# Varying a minibinder against an ArsR family regulator

The starting design is a helical minibinder of 94 residues. Its target is a DNA-binding transcriptional regulator of the ArsR family, from Pseudomonadota.

Target sequence: MSFDAQRSLTGRQVDEAAGMFSALADPQRLRLLILLAGREASVTELAEAQGEKLSTVSVRLKVLHAARLVGRRREGKSILYHLADDHVLALVASAVEHACENH

Starting design: SIFNIIKSDLRTAIRLLKKDGSKTAKKVLKIIKKIFKAFIKADKSGSKKKKRKAEKKLYKALDKILDKFKGIEEVDDDAIFTLMLLFELAKEQQ

Binder helix 4 supplies most of the interface, lying across the target's strand residues Arg72 to Arg74, Ser78 and Ile79 and reaching its helical residues Leu54, Ser55 and Ser58. Binder helix 1 meets target Ser55, Val59 and Lys62, while helix 3 faces the target loop that carries Lys77.

All structures here are computer models, and every effect on binding is predicted from them rather than measured. Each trial edits the reference, meaning the best binder so far.

## Helix 3 and the target loop

The first trial makes Leu66Trp. This variant is predicted to engage the target about as strongly as the starting design, which remains the reference. Leucine only grazes target Arg74 and Lys77. Tryptophan rests against that lysine, but binder Asp67 and Phe87 lose their contact with it, so the larger ring may simply trade one contact for others.

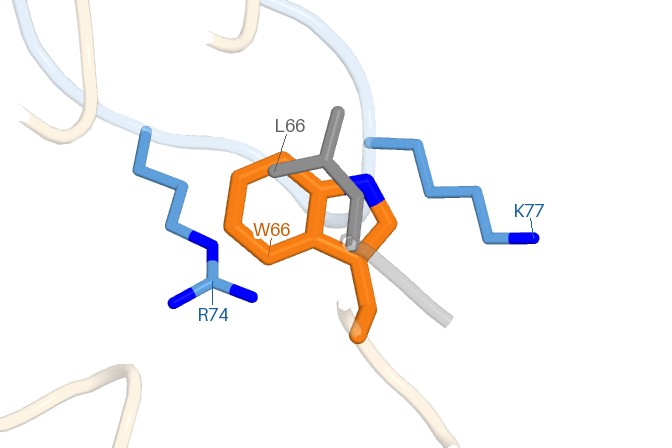
Leu66Trp beside target Arg74 and Lys77, with the old side chain gray, the new one orange and target residues blue. The close-ups each come from a single predicted structure, whose polar contacts are dashed; the discussion ignores those that don't recur across predictions.

Next comes Asp63Glu, which basically leaves predicted binding where it is and is not kept. The longer acid gives up aspartate's salt bridge to target Lys77, and binder Phe87 also loses touch with that lysine. Binder Asp67 forms a salt bridge to it instead, which may compensate.

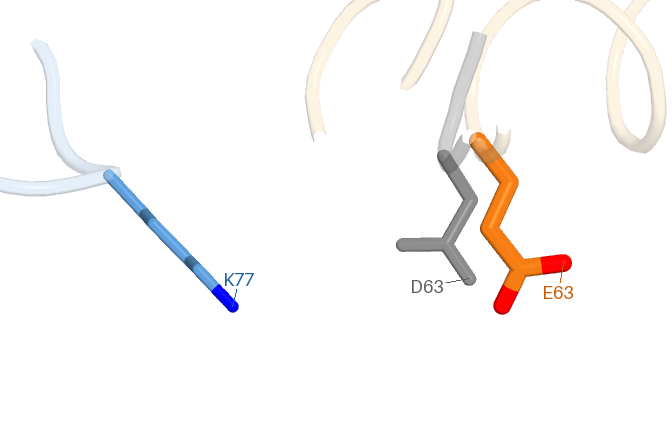
Asp63Glu beside target Lys77.

## Around target Leu54 and Ser55

When Ile2Thr is modeled in helix 1, the complex is greatly stabilized, and this variant becomes the reference. Isoleucine can only lean on target Ser55, whereas threonine keeps that contact and adds a hydrogen bond. Pairing a small polar side chain with the serine plausibly explains the gain, though a salt bridge also appears between binder Asp67 and target Lys77.

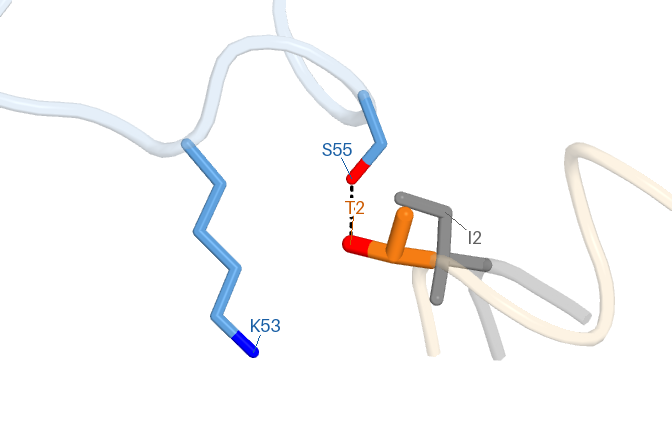
Ile2Thr with target Lys53 and Ser55.

With Glu92Leu in place in helix 4, predicted binding falls sharply, so glutamate stays. Both side chains touch target Leu54, and the differences lie elsewhere. Binder Leu66 gains a backbone hydrogen bond to target Arg74, but binder Thr2 and Ile5 lose their packing against target Ser55 and Val59, respectively, and binder Asp67 loses its salt bridge. Leucine looks a natural partner for another leucine, yet here it may shift how the binder sits.

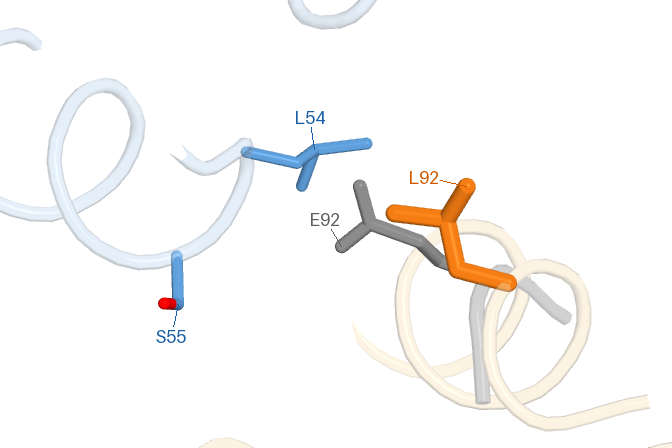
Glu92Leu with target Leu54 and Ser55.

## The target strands and the face opposite helix 1

The Phe81Asp variant is predicted to engage the target far less strongly than the reference and is set aside. From helix 4, phenylalanine spreads over target Arg72, Arg73, Arg74 and Ile79. Aspartate forms a salt bridge to the first arginine and still touches the isoleucine, but misses the other two, while binder Met84 loses target Ser78. A charge pair apparently cannot replace a broad ring lying along these strands.

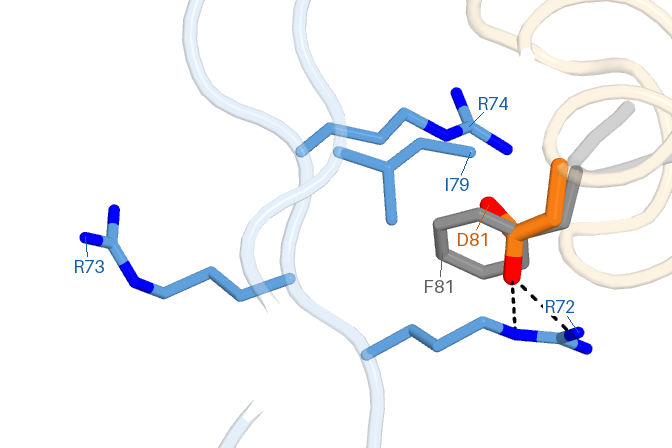
Phe81Asp against target Arg72, Arg73, Arg74 and Ile79.

The next trial combines Ile5Val and Phe87Tyr. Together they push predicted binding upward, and both join Thr2 in the reference. In helix 1, the smaller valine touches target Ser55 and Val59 just as isoleucine does. In helix 4, Phe87 has no lasting contact in the outgoing reference, whereas tyrosine settles against target Lys77. That contact is a plausible source of the gain, but neither edit is tested alone.

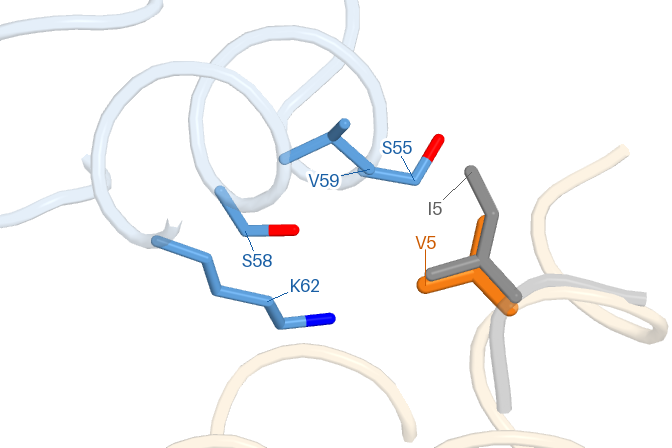
Ile5Val among target Ser55, Ser58, Val59 and Lys62.

When Asp9Glu is modeled in helix 1, the complex is destabilized, and aspartate is retained. Either acid forms a salt bridge with target Lys62, so the contacts do not explain the loss. Glutamate's extra methylene may make the same bridge more costly to hold in place.

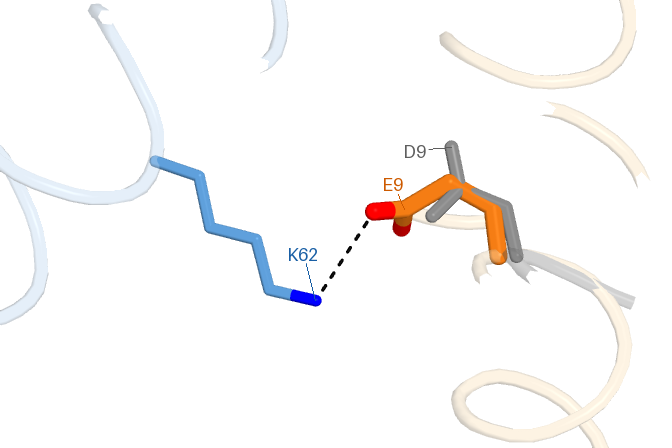
Asp9Glu facing target Lys62.

With Phe81Val and Met84Ile both in place in helix 4, predicted binding falls steeply, and neither is kept. Isoleucine preserves methionine's contacts with target Arg74, Lys77, Ser78 and Ile79. Valine reaches target Arg72 and Ile79 but loses the target's Arg73 and Arg74. Reduced coverage may be responsible, although both new residues also branch at the beta carbon, which helices tend to disfavor.

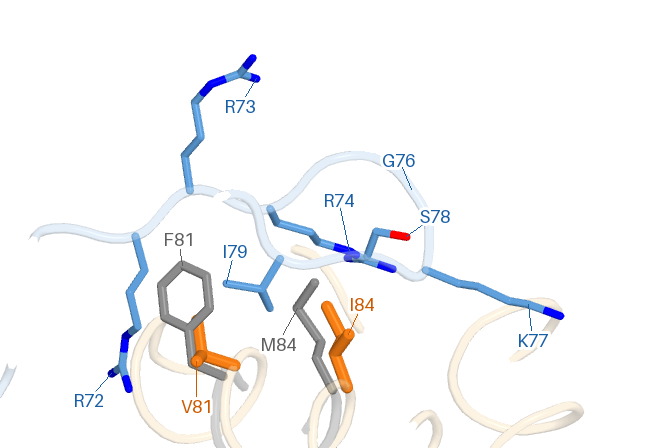
Met84Ile and Phe81Val with target Arg72 to Arg74 and Gly76 to Ile79.

The variant carrying Asp9Tyr and Tyr87Lys is expected to engage the target much less strongly than the reference, and it is dropped. Binder Tyr9 hydrogen-bonds to the backbone of target Ser58 and lies against target Lys62, but the salt bridge is gone. Binder Lys87 makes no stable contact, and target Lys77 also loses its bridge to binder Asp63 and its packing with binder Asp67. Both edits make the binder more positive near a target lysine, so either could contribute.

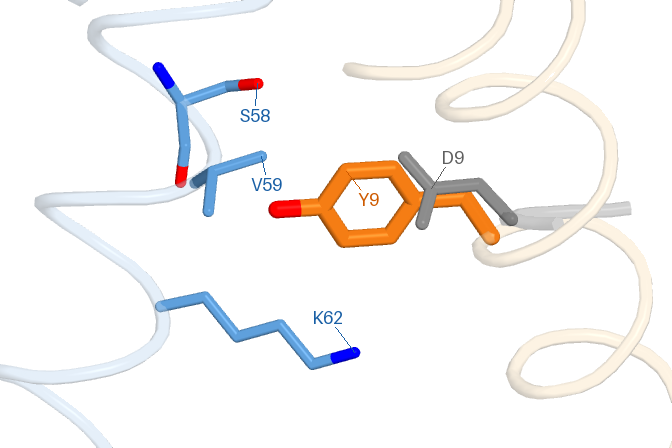
Asp9Tyr with target Ser58, Val59 and Lys62.

## Along helix 4 and the tip of helix 1

Basically, Glu92His moves predicted binding neither up nor down, and the reference stands. Histidine sits against target Leu54 as glutamate does. The negative charge therefore seems dispensable, and the contrast with leucine suggests that this position prefers a polar side chain.

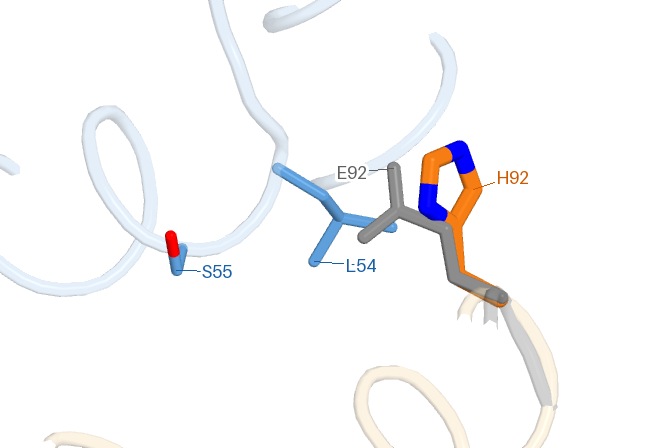
Glu92His with target Leu54 and Ser55.

When Thr2Leu and Phe81Tyr are modeled together, the complex is strongly destabilized, and both are discarded. Leucine touches target Ser55 without threonine's hydrogen bond, and binder Leu89 loses contact with that serine. Tyrosine keeps all of phenylalanine's partners and adds hydrogen bonds to the backbone of target Arg72 and Arg74. Given the earlier gain from Thr2, its removal is a likely cause, but the tyrosine may carry a cost of its own.

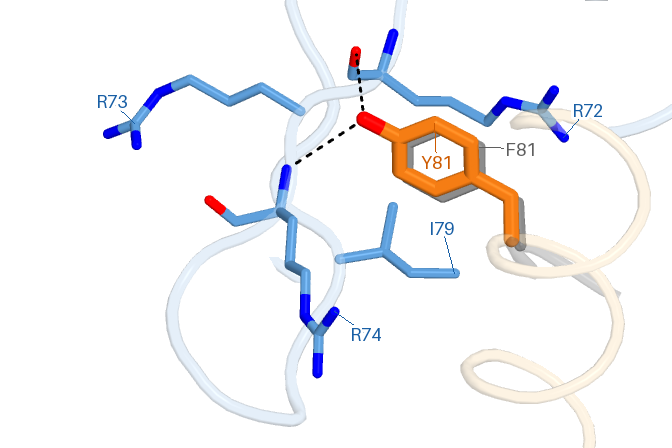
Phe81Tyr against target Arg72, Arg73, Arg74 and Ile79.

With Leu85Asn in place, computed binding stays about level, and leucine remains. Nonpolar contact with target Ser58 gives way to a hydrogen bond with the same residue. Polar groups must shed water to pair up, which may be why the new bond brings no net benefit.

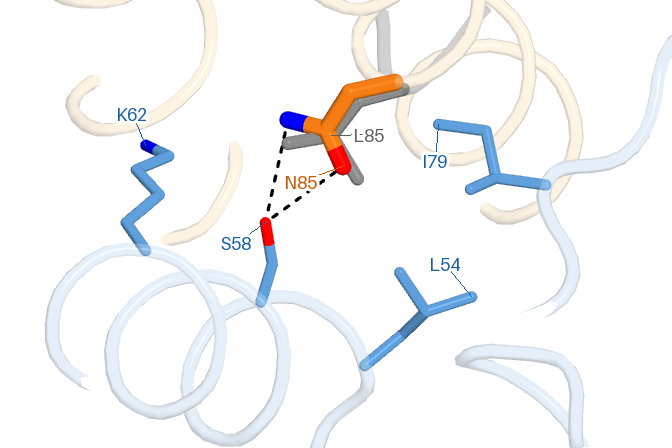
Leu85Asn among target Leu54, Ser58, Lys62 and Ile79.

## Helix 4 over the target strands

The Phe81Gln variant is predicted to hold the target far more weakly than the reference and is not carried forward. Glutamine hydrogen-bonds to target Arg72 and touches target Ile79, but loses the target's Arg73 and Arg74. As with aspartate, a polar link seems a poor exchange for the ring's flat surface.

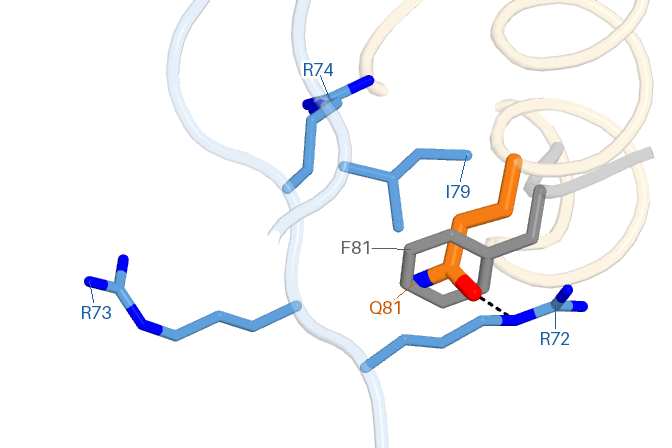
Phe81Gln against target Arg72, Arg73, Arg74 and Ile79.

At the same position, Phe81Trp pushes predicted binding far downward, so phenylalanine stays. Tryptophan still covers target Arg72, Arg73, Arg74 and Ile79, and binder Leu66 gains contact with target Lys77. These contacts do not account for the drop. The site may be sensitive to the ring's size and shape as well as its reach.

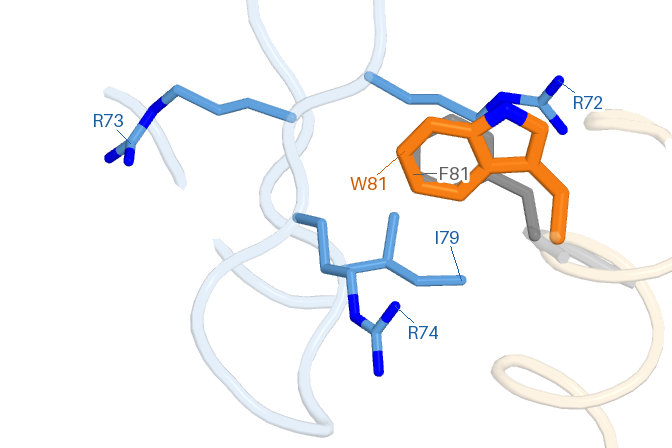
Phe81Trp against target Arg72, Arg73, Arg74 and Ile79.

When Met84Leu is modeled, the complex is stabilized, and the edit enters the reference. Leucine retains contact with target Arg74, Lys77 and Ile79 while releasing target Ser78, and binder Leu66 now rests on the lysine. Leucine is less flexible than methionine and well suited to a helix, so it may fill this space at a lower cost in lost motion.

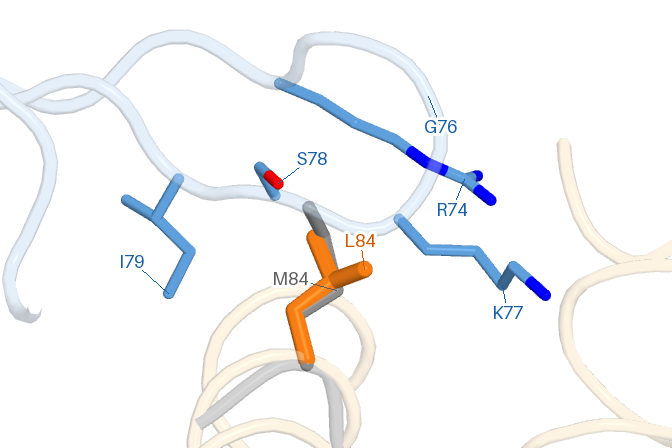
Met84Leu with target Arg74, Gly76, Lys77, Ser78 and Ile79.

With Asp78Asn in place, predicted binding holds roughly steady, and the reference is unchanged. The salt bridge to target Arg72 becomes a hydrogen bond. A neutral partner of similar size appears to serve this arginine about as well as a charged one.

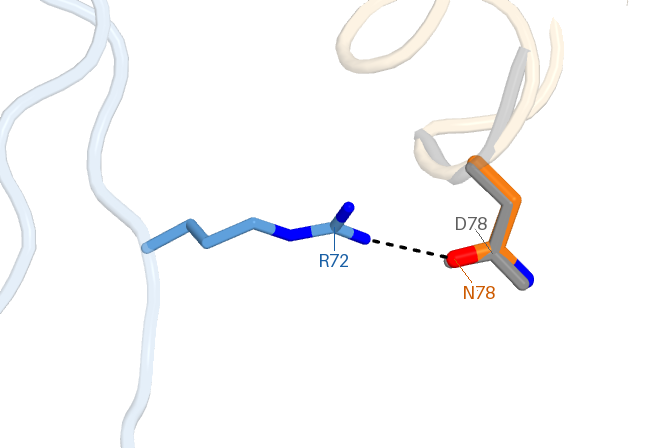
Asp78Asn facing target Arg72.

## In and beside the target loop

Asp63Glu is now tried on the current reference. The variant is expected to engage the target about as strongly as that design and is not adopted. The salt bridge from this position to target Lys77 again disappears, this time along with binder Leu66's backbone hydrogen bond to target Arg74. Neither interaction seems essential here.

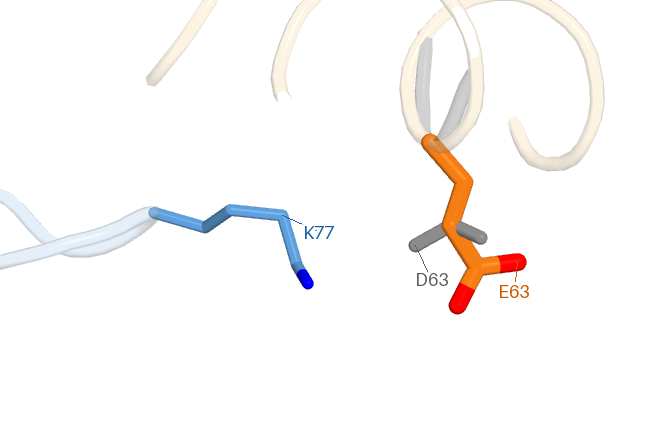
Asp63Glu beside target Lys77.

Glu88Leu, in helix 4, makes basically no difference to predicted binding, so glutamate stays. In the reference, glutamate touches target Val43 and hydrogen-bonds to target Ser78, whereas leucine lies against target Ile79. The hydrophobic contact may roughly repay what is lost.

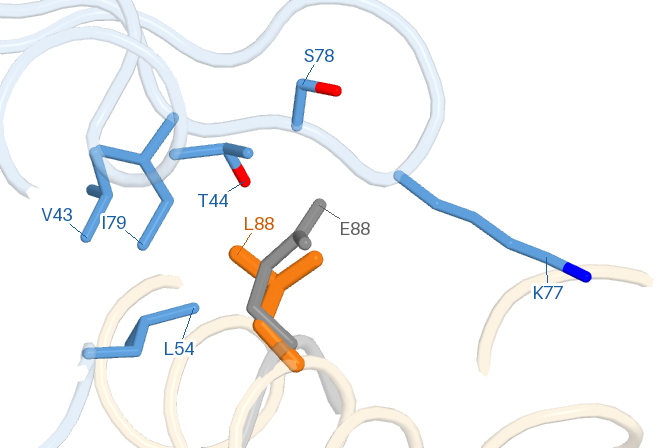
Glu88Leu among target Val43, Thr44, Leu54, Lys77, Ser78 and Ile79.

When Leu66Gln is modeled in helix 3, the complex is destabilized, and leucine is kept. Glutamine still touches target Lys77 but lacks the backbone hydrogen bond to target Arg74, which binder Ile80 now contacts. The lysine loses its salt bridge to binder Asp63 and its packing with binder Asp67 and Tyr87. Similar losses are tolerated in other trials, so they are an incomplete explanation. Since tryptophan is accepted here, hydrophobic bulk may help to support this patch.

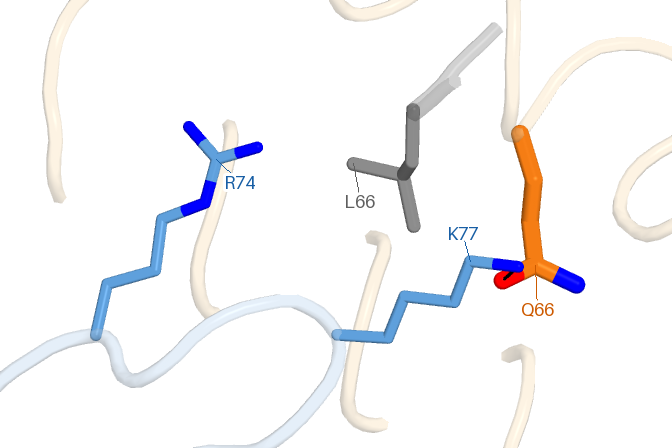
Leu66Gln beside target Arg74 and Lys77.

## The whole interface

The best design overall carries Ile2Thr, Ile5Val, Met84Leu and Phe87Tyr. It is predicted to bind far better than the start, and its interface is modeled with confidence.

Final design: STFNVIKSDLRTAIRLLKKDGSKTAKKVLKIIKKIFKAFIKADKSGSKKKKRKAEKKLYKALDKILDKFKGIEEVDDDAIFTLLLLYELAKEQQ

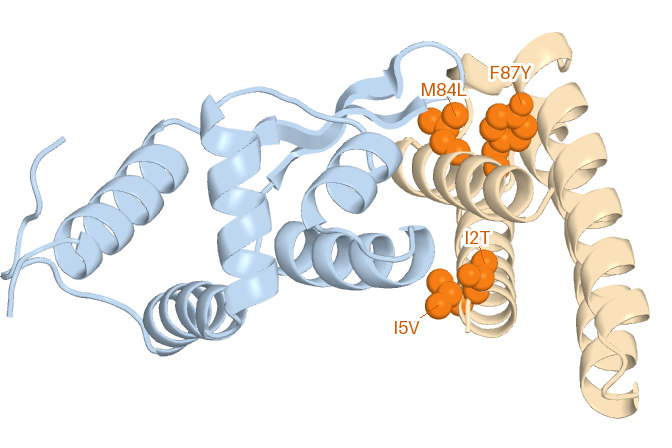
The final complex, with the target pale blue, the binder pale orange and side chains that differ from the start as orange spheres.

Over the target strands, the predictions favor closely fitted hydrophobic side chains: phenylalanine at binder position 81 and leucine at 84. On helix 1 they favor short polar ones, with threonine at 2 hydrogen-bonding to target Ser55 and aspartate at 9 pairing with target Lys62. Around target Lys77 they favor a hydrophobic residue at binder position 66, with acids nearby. Binder Tyr87, which also hydrogen-bonds to that lysine in the final model, is favored together with Val5.

Binder positions 63, 78, 85 and 88 each tolerate the alternative tried, and 92 accepts glutamate or histidine. The predictions argue against replacing binder Phe81, even with a larger ring or a partner for the arginines. They also disfavor lengthening the acid at 9, glutamine at 66, leucine at 92, and removing the acid at 9 while placing lysine at 87.